# An antibody Fv against an LSM domain-containing protein from Acidobacteriota

Target sequence: MSNEAKYLRLLADNKTTIVVHLNGGEEFRGYIEYYDKRFIRLTRRGQPNLFIFKHDIKYLYEESNLPERQTA

Starting heavy (HC) and light (LC) variable domains, each numbered sequentially: VH: QVQLQQSGDDLVKPGASVKLSCKASGYQSLLVFFDWIKQRPGQGLEWIGRIFLLFGNKYYNEIFKGKATLTVDISSSTAYIQLSSLSSEDSAVYFCARADAASNYIEYWGQGTSVTVSS VL: DIQMTQSPASLSASVGETVTITCRTSGDISGYLAWYQQKQGKSPQLLVYNAKNLADGVPSRFSGSGSVTQYTLKISSLQPEDFGNYYCQHYYRDPFTFGGGTKVEIK

Backbone model:
Amino acid sequence: MSNEAKYLRLLADNKTTIVVHLNGGEEFRGYIEYYDKRFIRLTRRGQPNLFIFKHDIKYLYEESNLPERQTA
Amino acid sequence: QVQLQQSGDDLVKPGASVKLSCKASGYQSLLVFFDWIKQRPGQGLEWIGRIFLLFGNKYYNEIFKGKATLTVDISSSTAYIQLSSLSSEDSAVYFCARADAASNYIEYWGQGTSVTVSS
Amino acid sequence: DIQMTQSPASLSASVGETVTITCRTSGDISGYLAWYQQKQGKSPQLLVYNAKNLADGVPSRFSGSGSVTQYTLKISSLQPEDFGNYYCQHYYRDPFTFGGGTKVEIK
Repeated sequence: MSNEAKYLRLLADNKTTIVVHLNGGEEFRGYIEYYDKRFIRLTRRGQPNLFIFKHDIKYLYEESNLPERQTA
Repeated sequence: QVQLQQSGDDLVKPGASVKLSCKASGYQSLLVFFDWIKQRPGQGLEWIGRIFLLFGNKYYNEIFKGKATLTVDISSSTAYIQLSSLSSEDSAVYFCARADAASNYIEYWGQGTSVTVSS
Repeated sequence: DIQMTQSPASLSASVGETVTITCRTSGDISGYLAWYQQKQGKSPQLLVYNAKNLADGVPSRFSGSGSVTQYTLKISSLQPEDFGNYYCQHYYRDPFTFGGGTKVEIK
């Protein structure tokens, strides 16, 4: 069992809000609705859901891991 | 605490390749970058590149493309750098380092691995 | 690529003095700058992140400041353990280049 797949499942099951940074500089916020080997599907409040290829993701993090939001 | 344990020093011949490792222990997270940094004797620090552990996406300083290849093993939280076509210019200490993806700055450094390319 | 110009390249100071190290960048890095200390034969260690925040365990005699393209590390009341090399690094966009370093020596 892949550690990646286990982690993505945990995010999806818990509807954990993540911030996704793409290689082109775009930033999206939402939770993972679905994923496979190549992409994630990000559900966003009040906006279209996205299919994002993993190779386009520079990095991501959980919203709760942000430092001080007032100091950003 | 996070500790980064790097592989032992290497003495290698010109034209060869070497693969160095960096294993993270302590607090574990998949949302991290492993960075690699070169320091020649008596010189400053040169950023080689970084790799995102979760997906293995890698980002290089252009001057090291073709020289350095970064990989990771997500199950063991181990990062690797392969240095190819070694010459005397590649003799240096190579540090691995770790940055949380949320903040991007390097927080933890390994002990360094010395690579010496014999003449 | 964002170029990092660190000055001075070296300085000599006595214990108790205040020293200032400057890092200038070729483009706006919006405060995404860290300072590292490297003692002889050791790995670098984080001192300051995001230009002005002290890392855990770093003495308050260290302070970082600056914005846009000019950043400063100040060491007030220099101690014997503060002698060594200091480097700035930006993490605004790839490549994450380092400054050339500043050697702080005992006078």

All structures and all changes in binding described here are computational predictions, and none has been confirmed by measurement.

## CDR-H2 and the CDR1 loops

The first variant, HC F55D/N57S, scores far below the starting design. Originally, HC Phe55 packs against target Glu4, Leu8, Lys54, Ile57 and Leu60, while HC Asn57 hydrogen-bonds to the backbone of target Lys54 and Ile57. The variant has no reliable pose. Aspartate would bring negative charge into a largely greasy site beside target Glu4, and serine may be too short to reach the backbone, although the two effects cannot be separated.

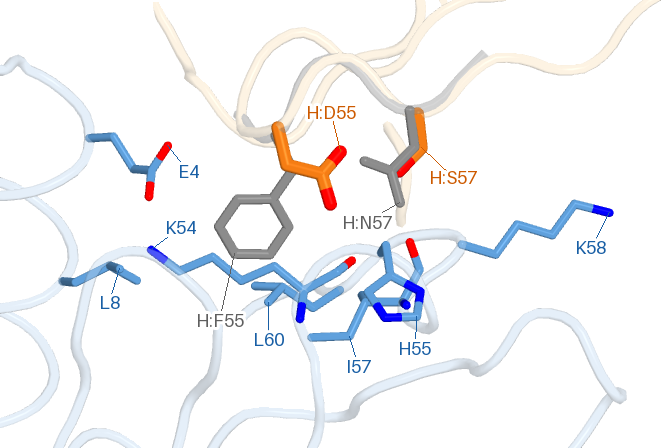
HC F55D/N57S laid onto the starting pose near target Glu4, Leu8, Lys54, Ile57 and Leu60, with old side chains in gray, new ones in orange and target residues in blue. Dashes in these pictures mark polar contacts in a single prediction; some don't hold up in repeat predictions, and the text doesn't count them.

HC Q28D with LC G31S scores below the starting design. Neither position holds a steady contact with the target before or after mutation, so the contacts do not explain the decline.

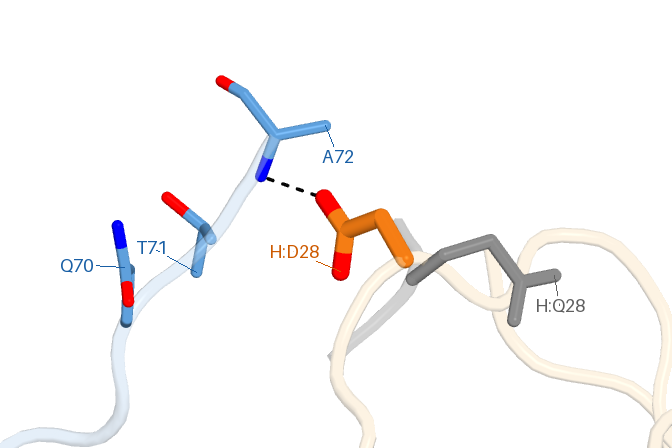
HC Q28D with target Gln70, Thr71 and Ala72.

The single mutation HC L30S scores far below the starting design, which remains the current lead. HC Leu30, in CDR-H1, lies against Tyr7 of the target's N-terminal helix, and with serine there the complex cannot be placed with confidence. A small hydroxyl side chain probably cannot cover the aromatic ring as leucine does.

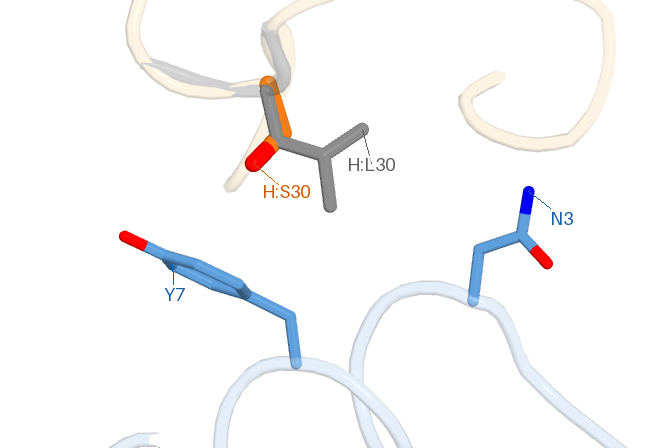
HC L30S laid onto the starting pose beside target Asn3 and Tyr7.

## CDR-H3 and the CDR-H2 contacts

HC S103R scores above the starting design and becomes the current lead. The serine in CDR-H3 has no steady partner, whereas arginine just grazes Pro67 in a target loop. Its longer reach may help, but so faint a contact is only a partial explanation.

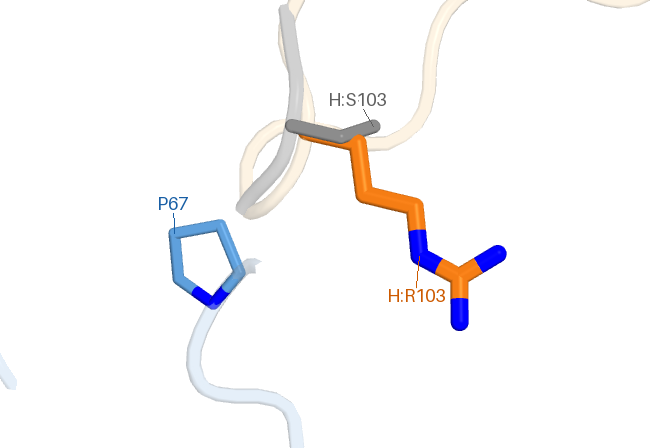
HC S103R with target Pro67.

Built on that lead, HC L54Y/N57V scores far below it. HC Leu54 normally sits against target Glu4, Tyr7 and Leu60, bridging the helix and a strand, and the variant yields no dependable pose. Tyrosine may be too bulky for this space, and valine has no side-chain amide to make the hydrogen bonds of HC Asn57. Either mutation could be responsible.

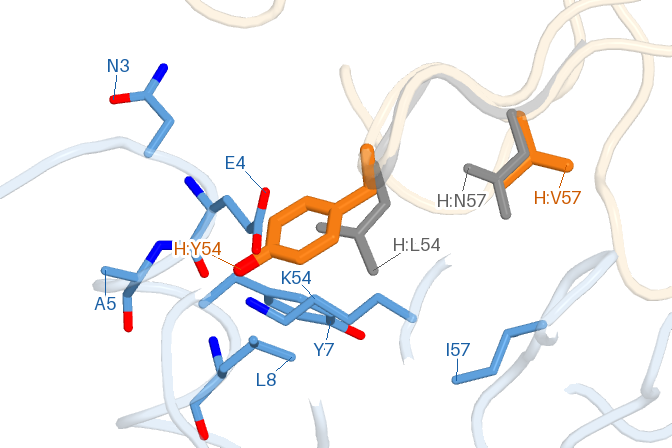
HC L54Y/N57V laid onto the lead's pose near target Glu4, Tyr7, Lys54 and Ile57.

HC L53K/N104Q scores above the current lead, and both mutations are carried forward. HC position 53 has no stable target contact as leucine or lysine. At HC position 104, asparagine hydrogen-bonds to target Tyr59, whereas the longer glutamine packs against it. Elsewhere, framework residue HC Ile74 loses contact with target Glu4. The hydrogen bond thus appears dispensable, but the gain cannot be assigned to either mutation.

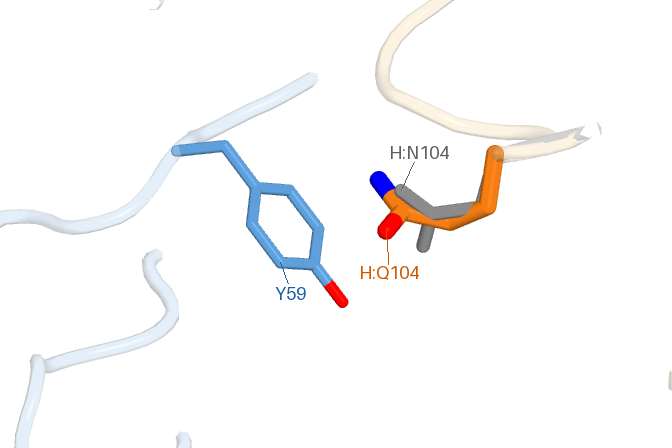
HC N104Q with target Tyr59.

The pair HC F33A/F55Y scores far below the new lead. HC Phe33 ordinarily rests on target Tyr59 and HC Phe55 fills the site around target Leu8 and Leu60, but no credible pose emerges for the variant. Alanine removes one aromatic ring, while tyrosine adds a hydroxyl to the other that may be hard to bury.

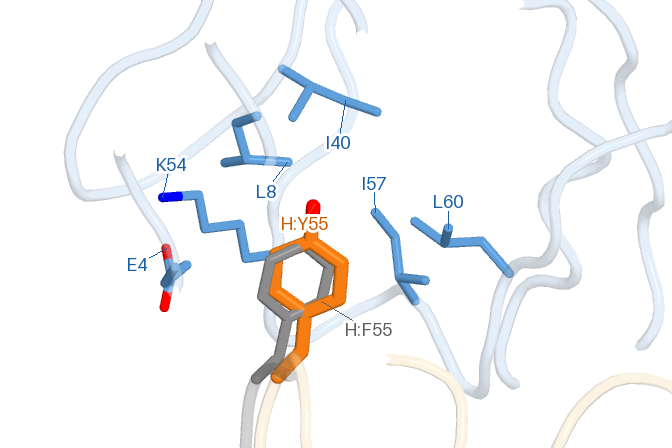
HC F55Y laid onto the lead's pose among target Glu4, Leu8, Ile40, Lys54, Ile57 and Leu60.

## The target's strand and the segment beyond it

HC L54I/A102M scores below the current lead. Isoleucine keeps the contacts with target Glu4 and Tyr7 but loses Leu60, and neighboring HC Phe55 slips off target Leu8. Methionine, replacing an alanine that touches only target Tyr61, additionally reaches Asn65, Leu66 and Arg69. One reading is that branching close to the backbone loosens the central packing, and that extra peripheral contacts do not compensate.

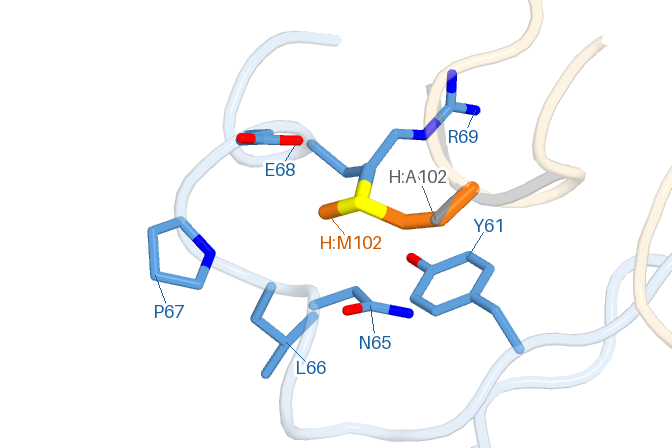
HC A102M with target Tyr61, Asn65, Leu66 and Arg69.

HC R103W also scores below the lead. The arginine, which in this model only brushes target Leu66, gives way to a tryptophan that packs against target Pro67. Aromatic rings often pair well with proline, so the contact does not account for the result. The charge or flexibility of arginine may matter more here.

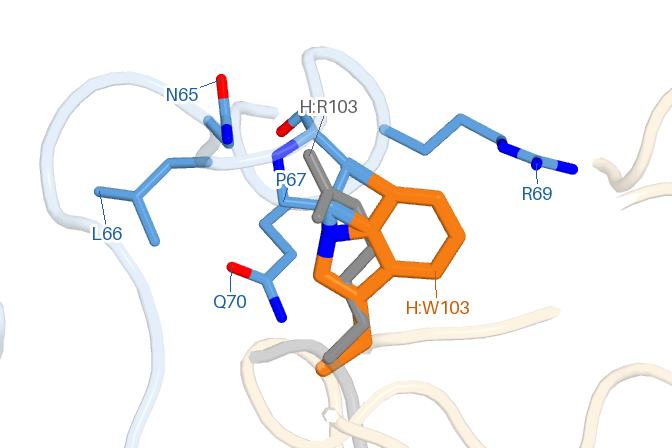
HC R103W with target Asn65, Leu66, Pro67, Arg69 and Gln70.

With HC F33Q/A102I, the design scores far below the current lead. The original residues pack on target Tyr59 and Tyr61, respectively, and the variant's pose is too uncertain to interpret. Glutamine lacks the flat nonpolar face of phenylalanine, and isoleucine may crowd a space that suits alanine. Both replacements of HC Phe33 accompany large losses, although neither is tested alone.

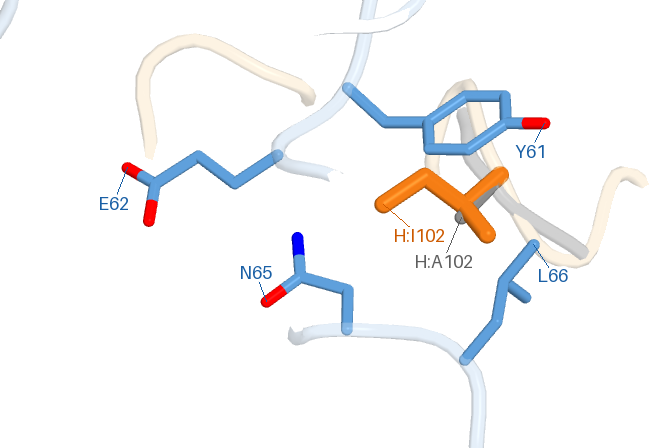
HC A102I laid onto the lead's pose near target Tyr61, Glu62, Asn65 and Leu66.

## In and around the heavy-chain loops

HC G56E/K58P scores above the current lead and replaces it. Neither CDR-H2 position contacts the target steadily, before or after. However, HC Phe52 now packs on target Leu60 as well as Tyr59, and HC Arg103 settles against target Pro67. Replacing glycine and introducing proline both restrict backbone motion, so the pair may hold the loop in a favorable shape, although their separate contributions are unknown.

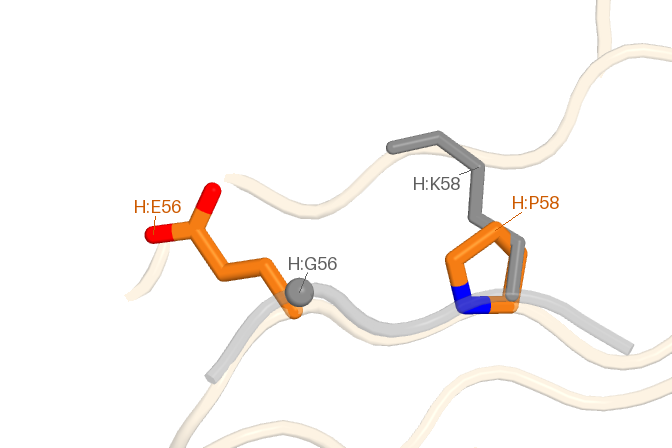
HC G56E/K58P, with no target residue close enough to be drawn.

HC L54N scores far below this lead. In place of leucine's packing on target Glu4, Tyr7 and Leu60, there is no trustworthy pose. Asparagine resembles leucine in size and branching but is polar, so this isolated mutation suggests that the site needs a hydrophobic side chain.

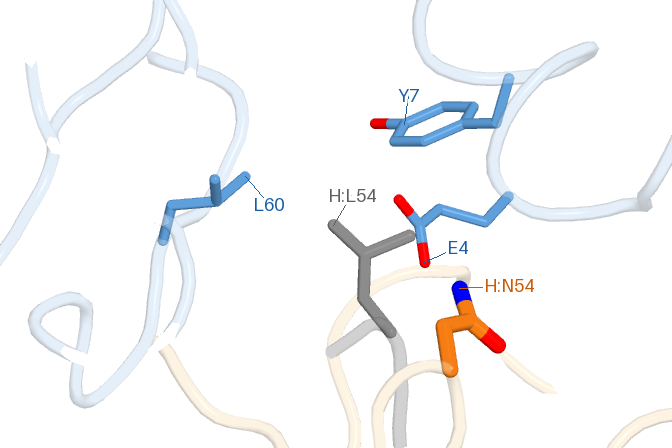
HC L54N laid onto the lead's pose beside target Glu4, Tyr7 and Leu60.

Combined, HC L54V and LC D94Q score far below the current lead. The lead has HC Leu54 between the target's helix and strand, and a salt bridge from LC Asp94 in CDR-L3 to target Lys58. The variant cannot be positioned reliably. Valine is probably too short to span the leucine site, and neutral glutamine cannot form a salt bridge, so both are plausible causes.

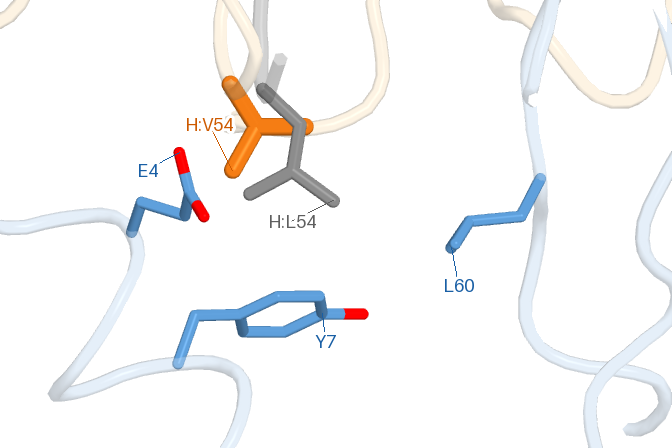
HC L54V with target Glu4, Tyr7 and Leu60.

HC L30I/L54H likewise scores far below the lead. Both leucines pack on target Tyr7, and changing them together leaves the binding mode unresolved. Isoleucine preserves hydrophobicity but alters shape, while histidine brings a polar ring toward target Leu60. The other results at HC position 54 make histidine a likely contributor, without clearing isoleucine.

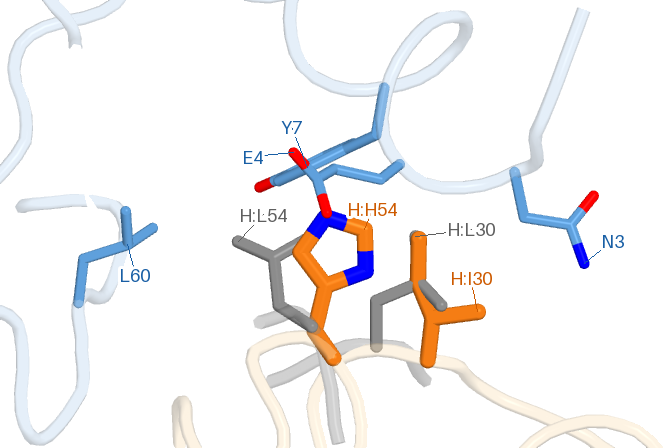
HC L30I/L54H with target Asn3, Glu4, Tyr7 and Leu60.

HC Q28T/R103G scores far below the current lead. HC position 28 remains without a steady partner, and glycine gives up the packing of HC Arg103 on target Pro67. That loss, perhaps with a floppier CDR-H3, fits the earlier preference for arginine over serine, but the threonine may also contribute.

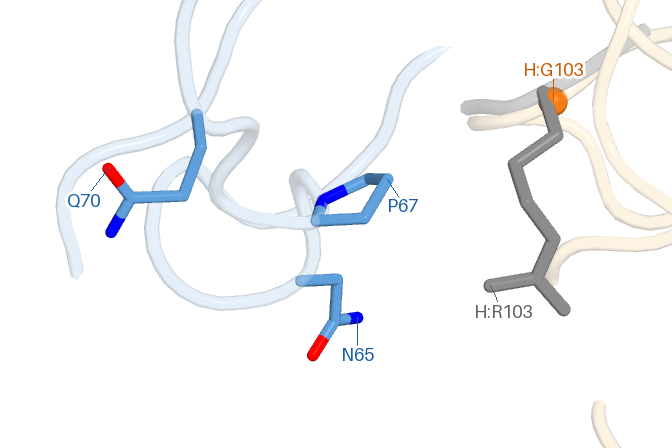
HC R103G with target Asn65, Pro67 and Gln70.

## What the target asks of a binder

The best design carries HC L53K/G56E/K58P/S103R/N104Q. It scores far above the starting design, and its interface is predicted with confidence.

Final sequence: VH: QVQLQQSGDDLVKPGASVKLSCKASGYQSLLVFFDWIKQRPGQGLEWIGRIFKLFENPYYNEIFKGKATLTVDISSSTAYIQLSSLSSEDSAVYFCARADAARQYIEYWGQGTSVTVSS VL: DIQMTQSPASLSASVGETVTITCRTSGDISGYLAWYQQKQGKSPQLLVYNAKNLADGVPSRFSGSGSVTQYTLKISSLQPEDFGNYYCQHYYRDPFTFGGGTKVEIK

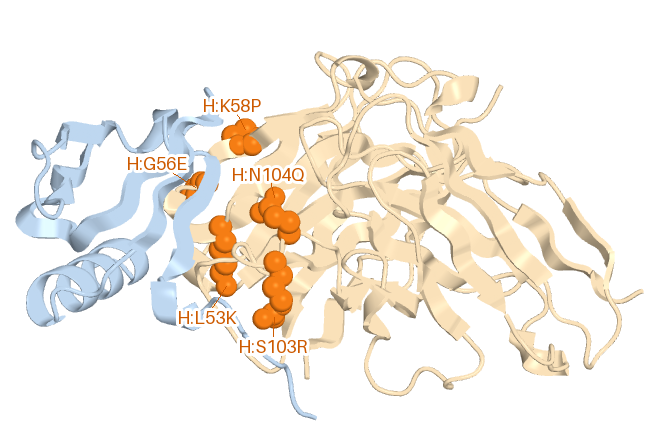
The final complex, with the target in pale blue, the binder in pale orange and side chains that differ from the start as orange spheres.

The predictions favor hydrophobic coverage of the surface formed by target Tyr7, Leu8 and Leu60. Leucine at HC positions 30 and 54 has the most direct support, with HC Leu31 and Phe55 completing the patch. Along the target strand, HC Phe33, Phe52, Ala101 and Gln104 surround Tyr59, and the small HC Ala102 meets Tyr61.

The best design also keeps its polar anchors, though none is tested alone. HC Asn57 hydrogen-bonds to the backbone of target Lys54 and Ile57, HC Tyr59 to target Asn23 and the Ile57 backbone, and LC Asp94 pairs with target Lys58. At the rim, the predictions favor arginine at HC position 103 near target Pro67, and the combination of HC Glu56 and Pro58 beside the contacting residues of CDR-H2.

They disfavor polar replacements for the central leucines, and every variant that alters HC Phe33, Leu54 or Phe55 scores below its lead, even when the substitution is conservative. The modelled gains come from retaining this core and adjusting the residues around it.